Reshaping a nanobody against a peptidylprolyl isomerase from Emiliania huxleyi

The starting design was a 116-residue nanobody (VHH), modelled with its CDR3 loop against an aromatic patch on a peptidylprolyl isomerase from Emiliania huxleyi. Every structure and binding outcome here was computed, and none was measured. Residues are numbered sequentially along each chain, without an antibody numbering scheme.

Target sequence: TAPGFKYKFLREGGGEKPQPFQKVFVHYTGYLTDGTRFDTSYKPSYKADLKGAEEPFGFRLNKGKVISGWEGIVSGMTVGQRVVVYIPPEYAYGEQGAGSKIPPNSPLVFYMELVKL

Starting nanobody: QVQLQESGGGLVQAGGSLRLSCAASGNTLSIYAMGWYRQAPGKEREFVAGISDDGTNYADSVKGRFTISRDNAKNTVYLQMNSLKPEDTAVYYCAARRYPYAYNYWGQGTQVTVSS

The predicted pose of the binder on its target:
């Protein structure tokens, strides 16, 4: 909803929308705009079947814990929906960046799936 | 989803040493930085030392006396505190940052008391 965001729905969900302050569970992979992957919630595939399903990342909406770009996108998704979202730096990690993988003033691209509520 | 457990605090005389440990558990794969903050009575929490893939950094007040290190296999960071002074007395908090969070996860803290 904020200026500078771009997103594309890859798969429509048929499920519920999250409510304010609800705990949600998201699978994601994060990239820099040059294609470098900096993080993922998916586990290496060779162990997934032996140790159970990969665990999605859980967080509570509207608590300000995740980067603000996530709050906006996830609150508008439905269960089962898959999206790719471009998040400008001011809604990600801004001028400070985050660790060695996200330099200052980095826009981010996320693939996201709202797995369950 | 990340839990931080500090240990190693206690009472020590000025000039002495302590080693603090902070073990991270839970969903730790996305952690990109860890560190230590401290809070003395009546003062605000202040940065002490941090470690990431980019290296280490320290508050000026502890440079040369404190060393942060990590054991990635154990998801644990350590703070070696040498030449301790009474002004180092504080509750020491472990902190961690992980994607996609914007803020620190915090431990419950461990008390360090340096007597003269």
């Amino acid at each position: 909803t904020a200026p500078g965001f771009k997103y594309k729905f890859l798969r429509e969900g048929g499920g519920e929308k999250p409510q304010p302050f609800q705990k949600v569970f998201v699978h994601y992979t994060g990239y820099l705009t040059d294609g470098t992957r900096f993080d993922t919630s998916y586990k290496p595939s060779y162990k997934a079947d032996l140790k159970g399903a990969e665990e999605p990342f859980g967080f509570r909406l509207n608590k300000g814990k995740v980067i603000s770009g996530w709050e906006g996108i996830v609150s508008g998704m439905t269960v089962g929906q898959r999206v790719v979202v471009y998040i400008p730096p001011e809604y990600a990690y801004g001028e400070q960046g985050a660790g060695s993988k996200i330099p200052p003033n980095s826009p981010l691209v996320f693939y996201m799936e709202l797995v369950k509520l | 989803q990340v839990q931080l457990q500090e240990s190693g605090g206690g009472l020590v005389q000025a000039g002495g040493s302590l080693r603090l440990s902070c073990a991270a558990s839970g969903n730790t794969l996305s952690i990109y930085a860890m560190g230590w903050y401290r809070q003395a009575p009546g003062k605000e929490r202040e940065f002490v030392a941090g470690i990431s893939d980019d290296g280490t950094n320290y508050a000026d007040s502890v440079k040369g006396r404190f060393t942060i290190s990590r054991d990635n296999a154990k998801n644990t960071v350590y703070l070696q505190m040498n030449s301790l002074k009474p002004e180092d007395t504080a509750v020491y908090y472990c902190a961690a940052r992980r994607y996609p969070y914007a803020y620190n996860y915090w431990g419950q803290g461990t008390q360090v008391t340096v007597s003269s």

In CDR3, Arg98 hydrogen-bonded to the target's Tyr28 and rested on its Phe57. The nanobody's Tyr99 and Pro100 lay among the target's Tyr28, Phe38, Phe57, Trp70 and Tyr93, while its Tyr101, Ala102 and Tyr103 followed the target loop from Gly64 to Ile67. From CDR1, Ser30 hydrogen-bonded to the target's Asp39, and Tyr32 met the target's Ala98 and Gly99. Asp54 of CDR2 reached the target's Ser100. Each mutant was made from, and compared with, the best design so far, called the working design.

1. Lysine in place of Tyr99 greatly reduced predicted binding, and the mutant had no reliable pose. The tyrosine had packed against the target's Phe38, Asp39, Tyr93, Ala98, Lys101 and Ile102, and hydrogen-bonded to the backbone of its Ala98. A flexible, charged chain is probably a poor substitute for a broad ring in such largely nonpolar surroundings.

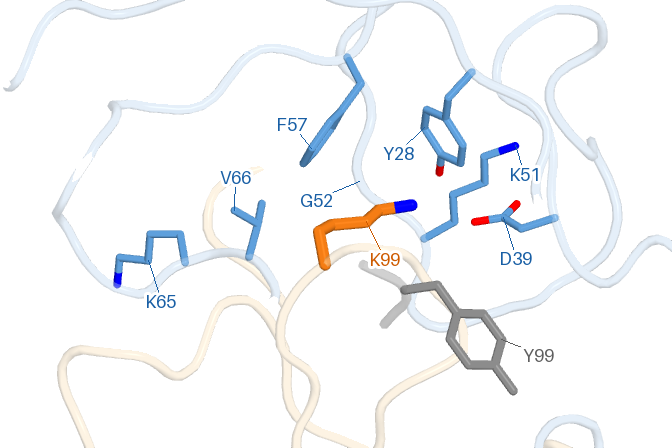
Lysine (orange) in place of Tyr99 (gray), with target residues in blue, including Tyr28, Asp39 and Phe57. Here and below, any dashes link polar atoms that lie close in one sampled model; the text goes by what most predictions agree on, which may be fewer bonds.

2. With threonine in place of Pro100, predicted binding was sharply reduced and the nanobody could not be placed with confidence. Proline had nestled against the target's Tyr28, Phe57 and Trp70, with backbone hydrogen bonds to its Ile67 and Tyr93. Threonine likely lost both the ring's fit and the rigidity that aligned those bonds.

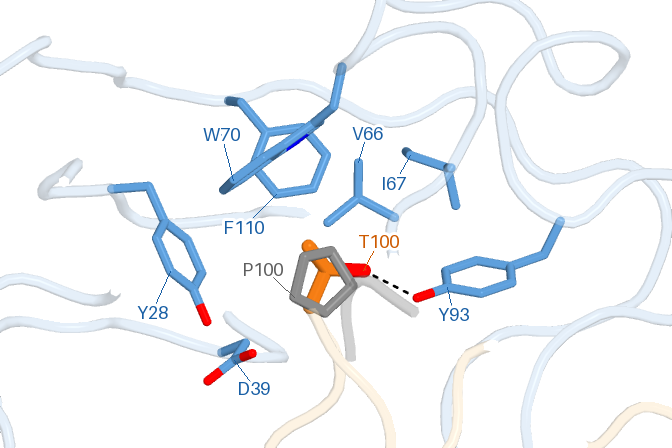
Threonine in place of Pro100, shown with the target's Tyr28, Ile67, Trp70 and Tyr93.

3. This mutant combined asparagine in place of Ser30, proline in place of Tyr99, isoleucine in place of Tyr101 and glycine in place of Ala102. Predicted binding was heavily reduced, with no dependable pose. The swaps removed two rings that had packed on the target and altered the residue bonded to its Asp39, but this mutant alone could not apportion the blame.

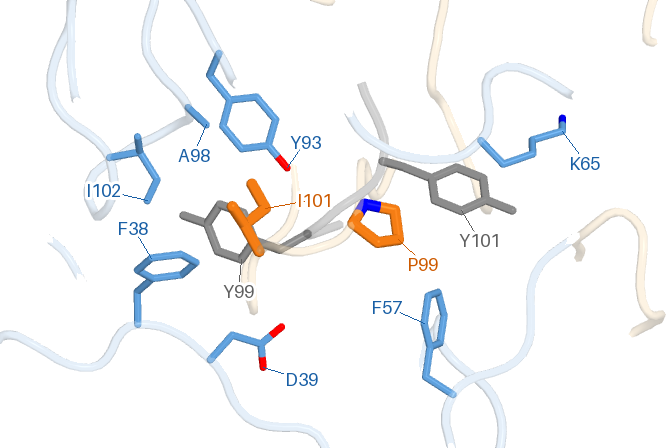
Proline in place of Tyr99 and isoleucine in place of Tyr101, with the target's Phe38, Phe57, Lys65 and Tyr93.

4. Tyrosine in place of Asp53, tryptophan in place of Arg98, glutamine in place of Tyr101 and phenylalanine in place of Tyr103 together left predicted binding much reduced. No convincing pose emerged. Tryptophan would struggle to reproduce arginine's long reach to the target's Tyr28, though that is only one possible cause among the four swaps.

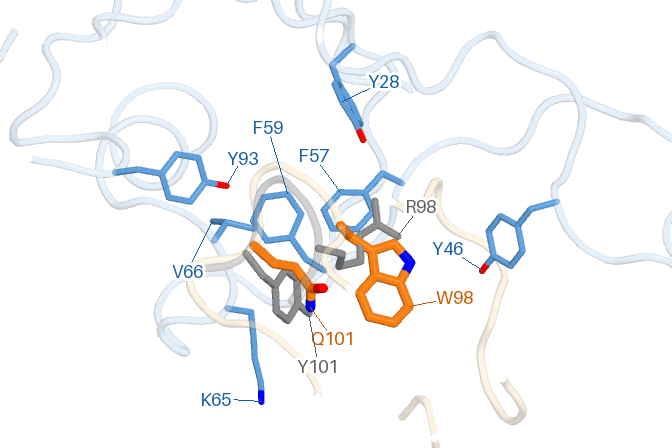
Glutamine in place of Tyr101 and tryptophan in place of Arg98, with the target's Tyr28, Phe57, Lys65 and Val66.

5. Threonine in place of Tyr103 improved predicted binding, and this mutant became the working design. Tyrosine had leaned on the target's Gly64, whereas threonine only grazed Gly64 and Lys65. Elsewhere, the nanobody's Gln1 gained a hydrogen bond to the backbone of the target's Gly58, and its Asp54 lost one to the backbone of the target's Ser100. The ring appeared dispensable, although these contacts do not clearly explain the gain.

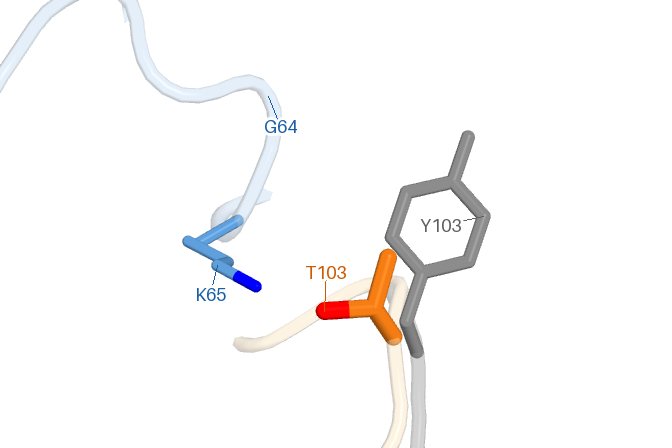
Threonine in place of Tyr103, beside the target's Gly64 and Lys65.

6. Arginine in place of Ser30 reduced predicted binding. Serine's hydrogen bond to the target's Asp39 gave way to bonds with the backbone of the target's Thr40 and Lys43. Despite its positive charge, arginine did not pair with the aspartate, suggesting that a short hydrogen-bond donor better suits this spacing.

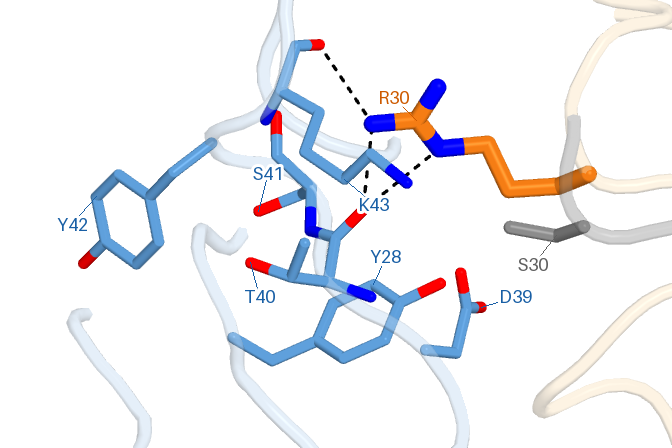
Arginine in place of Ser30, with the target's Asp39, Thr40 and Lys43.

7. Leucine in place of Tyr99 left predicted binding greatly reduced and the pose uncertain. Leucine is nonpolar, but it has neither the flat face that had met the target's Phe38 and Tyr93 nor a hydroxyl for the backbone of the target's Ala98. Hydrophobicity alone seemed insufficient.

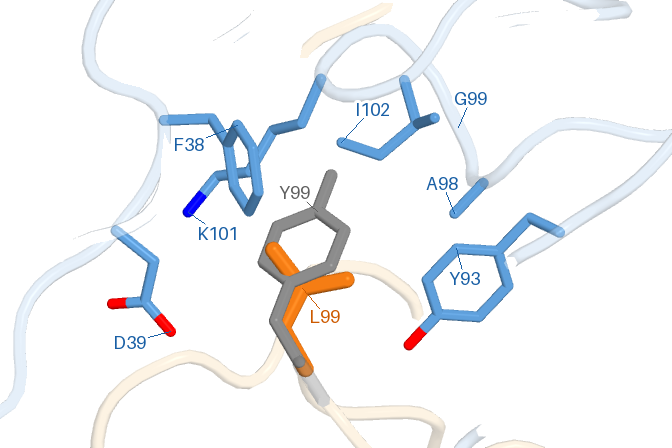
Leucine in place of Tyr99, with the target's Phe38, Tyr93, Ala98 and Ile102.

8. With valine in place of Ala102, predicted binding was essentially unchanged, and the swap was not kept. The backbone hydrogen bond to the target's Lys65 survived, and packing spread from the target's Ile67 to its Lys65, Val66 and Tyr93. The nanobody's Pro100 also picked up the target's Val66. There was evidently room for a larger side chain, but extra contact brought no clear benefit.

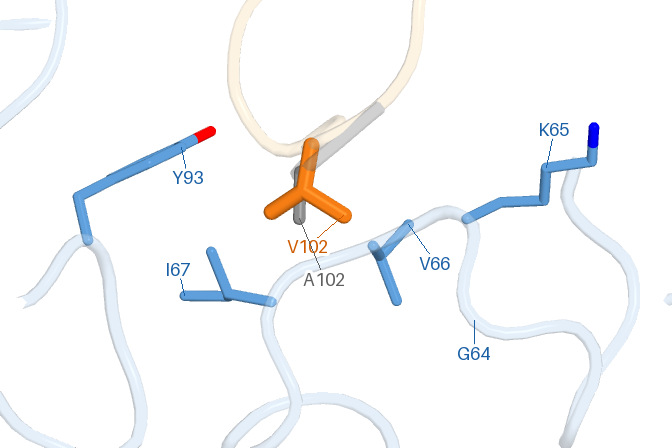
Valine in place of Ala102, with the target's Lys65, Val66, Ile67 and Tyr93.

9. Proline in place of Tyr99, this time alone, sharply reduced predicted binding and gave no trustworthy pose. Besides removing the aromatic ring, proline constrains a stretch of backbone that had hydrogen-bonded to the target's Tyr28. This swap could by itself have accounted for the result in mutant 3.

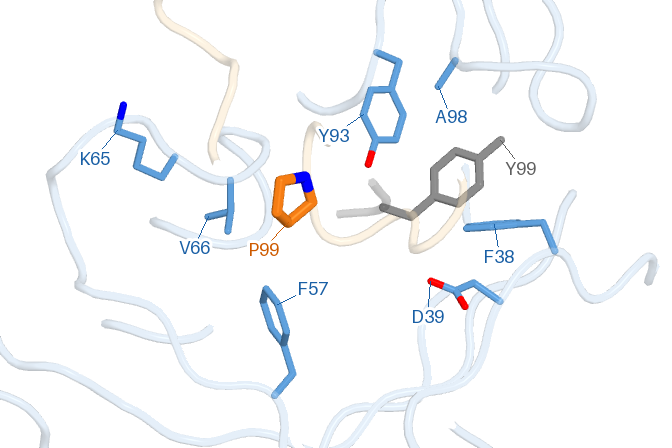
Proline in place of Tyr99, with the target's Phe38, Asp39, Tyr93 and Ala98.

10. Isoleucine in place of Tyr101 reduced predicted binding by a large margin. It kept tyrosine's packing on the target's Phe57 and Lys65 and the backbone hydrogen bond to its Tyr93. It lost the target's Val66, which the nanobody's Ala102 took up. So small a change in contacts does not explain the drop; branching close to the backbone may have strained the loop.

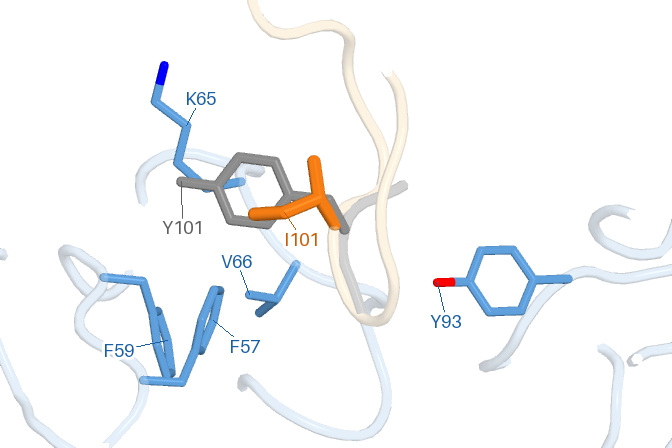
Isoleucine in place of Tyr101, with the target's Phe57, Lys65, Val66 and Tyr93.

11. Methionine in place of Leu29, leucine in place of Tyr32, histidine in place of Pro100 and asparagine in place of Tyr101 were tried together. Predicted binding was severely reduced, and no pose could be trusted. Given mutant 2, losing the proline beside the target's Trp70 is a plausible cause, but the CDR1 contacts with the target's Lys43, Ala98 and Gly99 were also at stake.

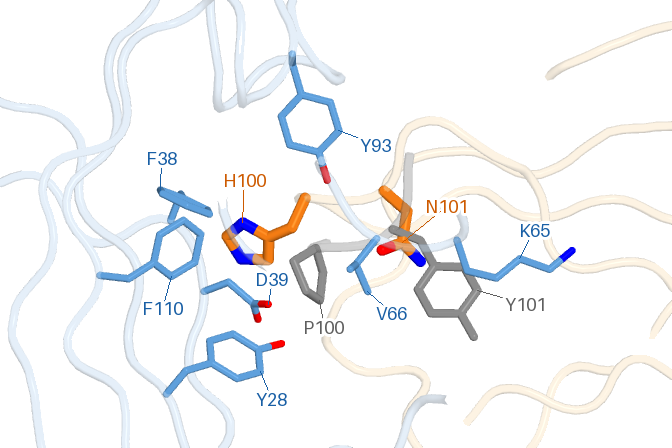
Histidine in place of Pro100 and asparagine in place of Tyr101, laid onto the earlier design's pose, with the target's Tyr28, Lys65, Val66 and Tyr93.

12. Histidine in place of Tyr101 reduced predicted binding. It retained packing on the target's Phe57 and Lys65 and the backbone bond to its Tyr93, and added a hydrogen bond to the Lys65 backbone. Contact with the target's Val66 passed to the nanobody's Ala102, and the nanobody's Leu29 gained the target's Tyr46. These contacts offer no clear reason for the decline.

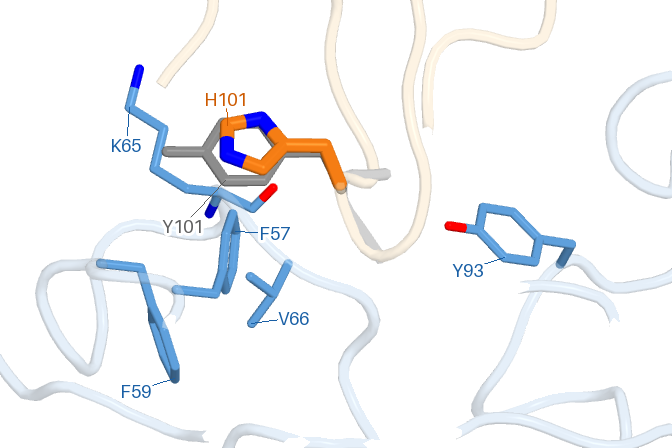
Histidine in place of Tyr101, with the target's Phe57, Lys65, Val66 and Tyr93.

13. When methionine was put in place of Tyr99, predicted binding was drastically reduced and no reliable pose was found. Methionine can mould itself to many nonpolar pockets, yet it fared like lysine, leucine and proline. The space between the target's Phe38, Tyr93 and Ile102 probably calls for tyrosine's ring, its hydroxyl or both.

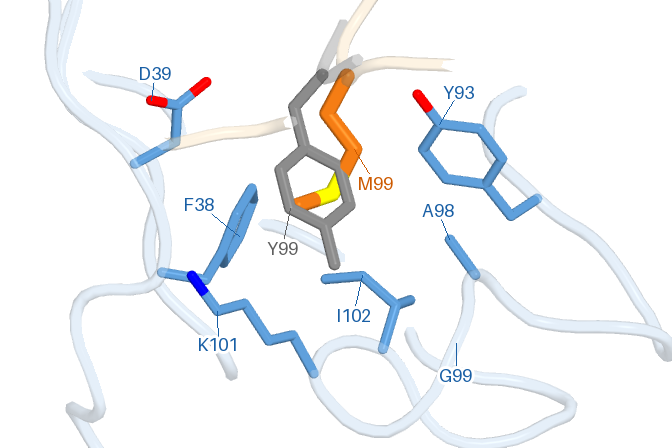
Methionine in place of Tyr99, with the target's Phe38, Tyr93, Ala98 and Ile102.

14. Tryptophan in place of Tyr105 left predicted binding about the same, so the tyrosine stayed. Both rings merely brushed the target's Phe57, and the added bulk apparently found nothing more to grip at this edge of the interface.

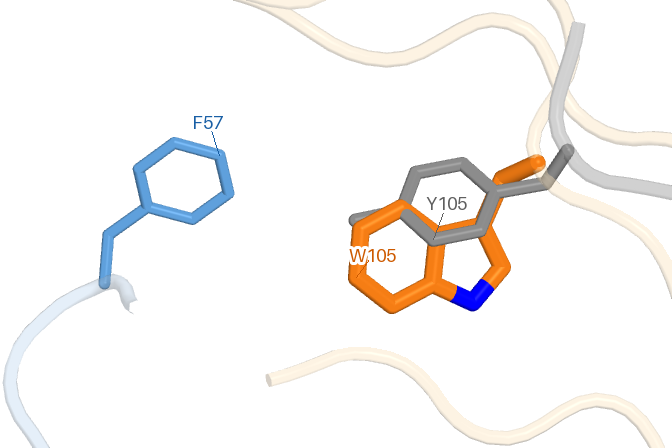
Tryptophan in place of Tyr105, near the target's Phe57.

15. Predicted binding with proline in place of Ala102 was greatly reduced, and the placement was uncertain. Alanine, like valine, had made a backbone-to-backbone hydrogen bond with the target's Lys65. Proline has no amide hydrogen to donate, so it probably broke that link and may also have bent the loop.

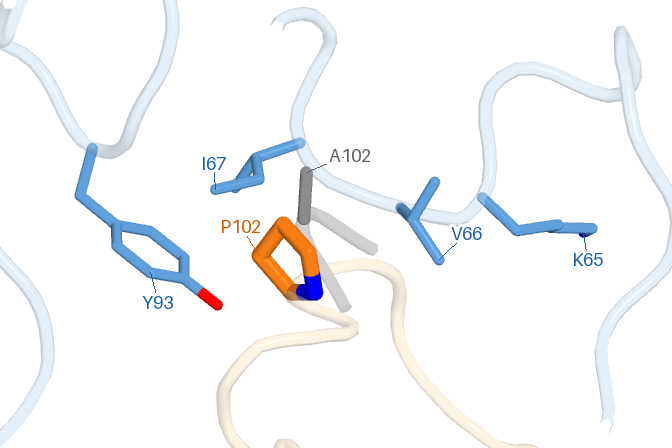
Proline in place of Ala102, laid onto the earlier design's pose, with the target's Lys65, Val66 and Ile67.

16. Serine in place of Tyr101 improved predicted binding and joined Thr103 in the working design. It gave up the ring's packing on the target's Phe57, Lys65 and Val66, keeping only the backbone bond to its Tyr93. The nanobody's Ala102 shifted from the target's Ile67 to Val66. Lost packing therefore seems an unlikely reason for the isoleucine and histidine results. A small residue may let the backbone settle comfortably, although the contacts do not establish this.

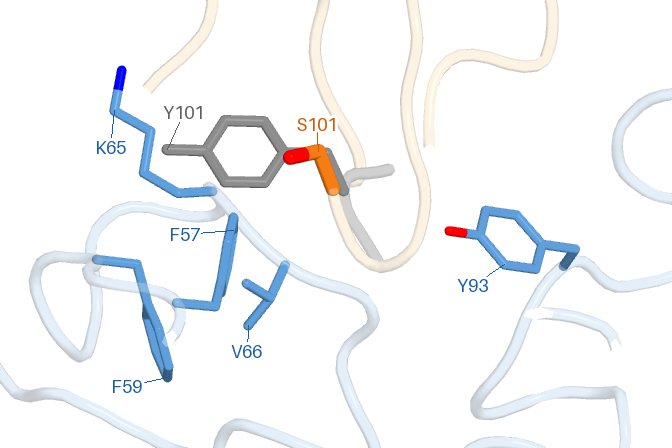
Serine in place of Tyr101, with the target's Phe57, Lys65, Val66 and Tyr93.

17. A mutant with methionine in place of Asn27, proline in place of Tyr32, asparagine in place of Asp54 and proline in place of Arg98 had much reduced predicted binding and no credible pose. The prolines replaced side chains that had met the target's Ala98, Gly99, Tyr28 and Phe57, and could have distorted two loops. No single swap could be held responsible.

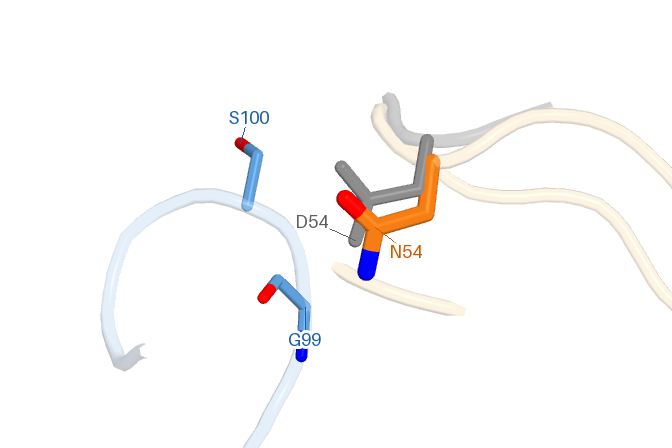
Asparagine in place of Asp54, laid onto the earlier design's pose, with the target's Gly99 and Ser100.

18. Methionine in place of Leu29, asparagine in place of Asp53, asparagine in place of Arg98 and glycine in place of Tyr105 together strongly reduced predicted binding. The nanobody's Asn53 kept a hydrogen bond to the target's Ser100, though its Asp54 stopped packing there. Its Met29 lost the target's Lys43, and its Gly105 made no lasting contact. At position 98, asparagine lost arginine's hold on the target's Tyr28 and Phe57 and only skimmed its Tyr93. That loss is a likely contributor, but it was never tested alone.

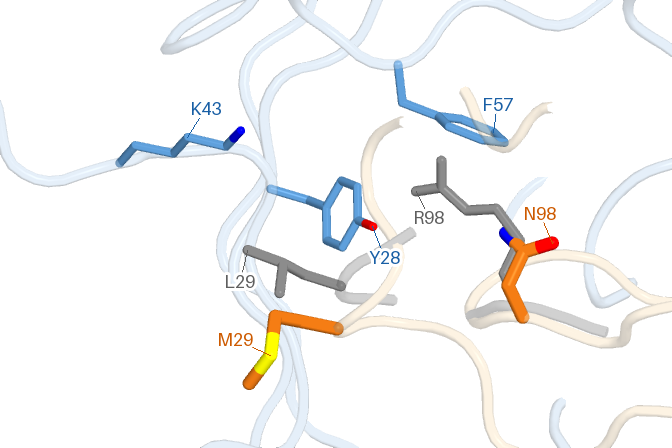
Asparagine in place of Arg98 and methionine in place of Leu29, with the target's Tyr28, Lys43 and Phe57.

19. With tryptophan in place of Leu29, tryptophan in place of Tyr32, glutamate in place of Asp54 and isoleucine in place of Ala102, predicted binding was improved, and all four swaps were kept. The nanobody's Trp29 extended leucine's contact with the target's Lys43 to Pro44 and Ser45, and hydrogen-bonded to the backbone of the target's Thr40. Its Trp32 still lay on the target's Ala98 and Gly99, and its Glu54 reached the target's Gly99 as well as Ser100. The nanobody's Ile102 covered the target's Gly64 through Ile67 and Tyr93 while preserving the backbone bond to Lys65, and its Ser101 gained a bond to that same backbone. Broader coverage around an intact core may explain the gain, but no one swap can take the credit.

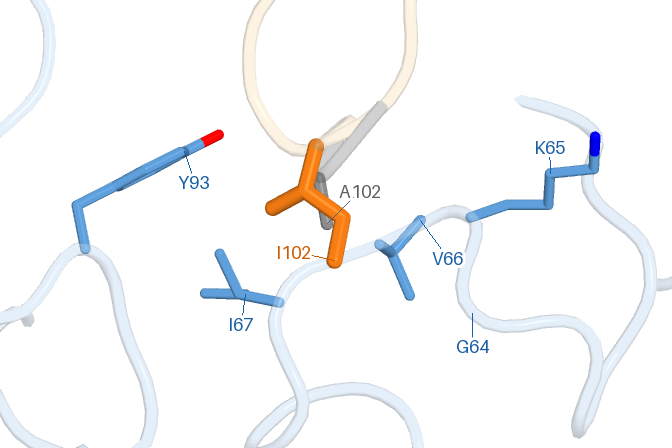
Isoleucine in place of Ala102, with the target's Gly64, Lys65, Val66, Ile67 and Tyr93.

Mutant 19 was the best design overall, with a confidently modelled interface and predicted binding greatly improved over the start. It carried Trp29, Trp32, Glu54, Ser101, Ile102 and Thr103.

Final nanobody: QVQLQESGGGLVQAGGSLRLSCAASGNTWSIWAMGWYRQAPGKEREFVAGISDEGTNYADSVKGRFTISRDNAKNTVYLQMNSLKPEDTAVYYCAARRYPSITNYWGQGTQVTVSS

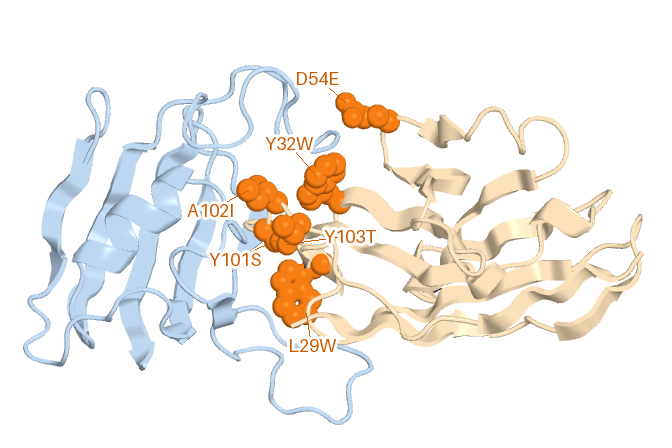
The final complex, with the target in pale blue, the nanobody in pale orange and the side chains that differ from the start as orange spheres.

Against this target, the predictions favor a CDR3 anchored by Tyr99 and Pro100 among the target's aromatic residues, with backbone hydrogen bonds to the target's Tyr28, Lys65, Ile67 and Tyr93. Keeping the nanobody's Arg98 looks prudent, though it was only changed alongside other residues. They favor small polar residues at binder positions 101 and 103, serine at 30 to meet the target's Asp39, and a nonpolar residue with a free backbone amide at 102. Tryptophans at 29 and 32, glutamate at 54 and isoleucine at 102 are supported only as a set. They disfavor non-aromatic replacements for Tyr99, loss of Pro100, isoleucine or histidine at 101, proline at 102 and arginine at 30.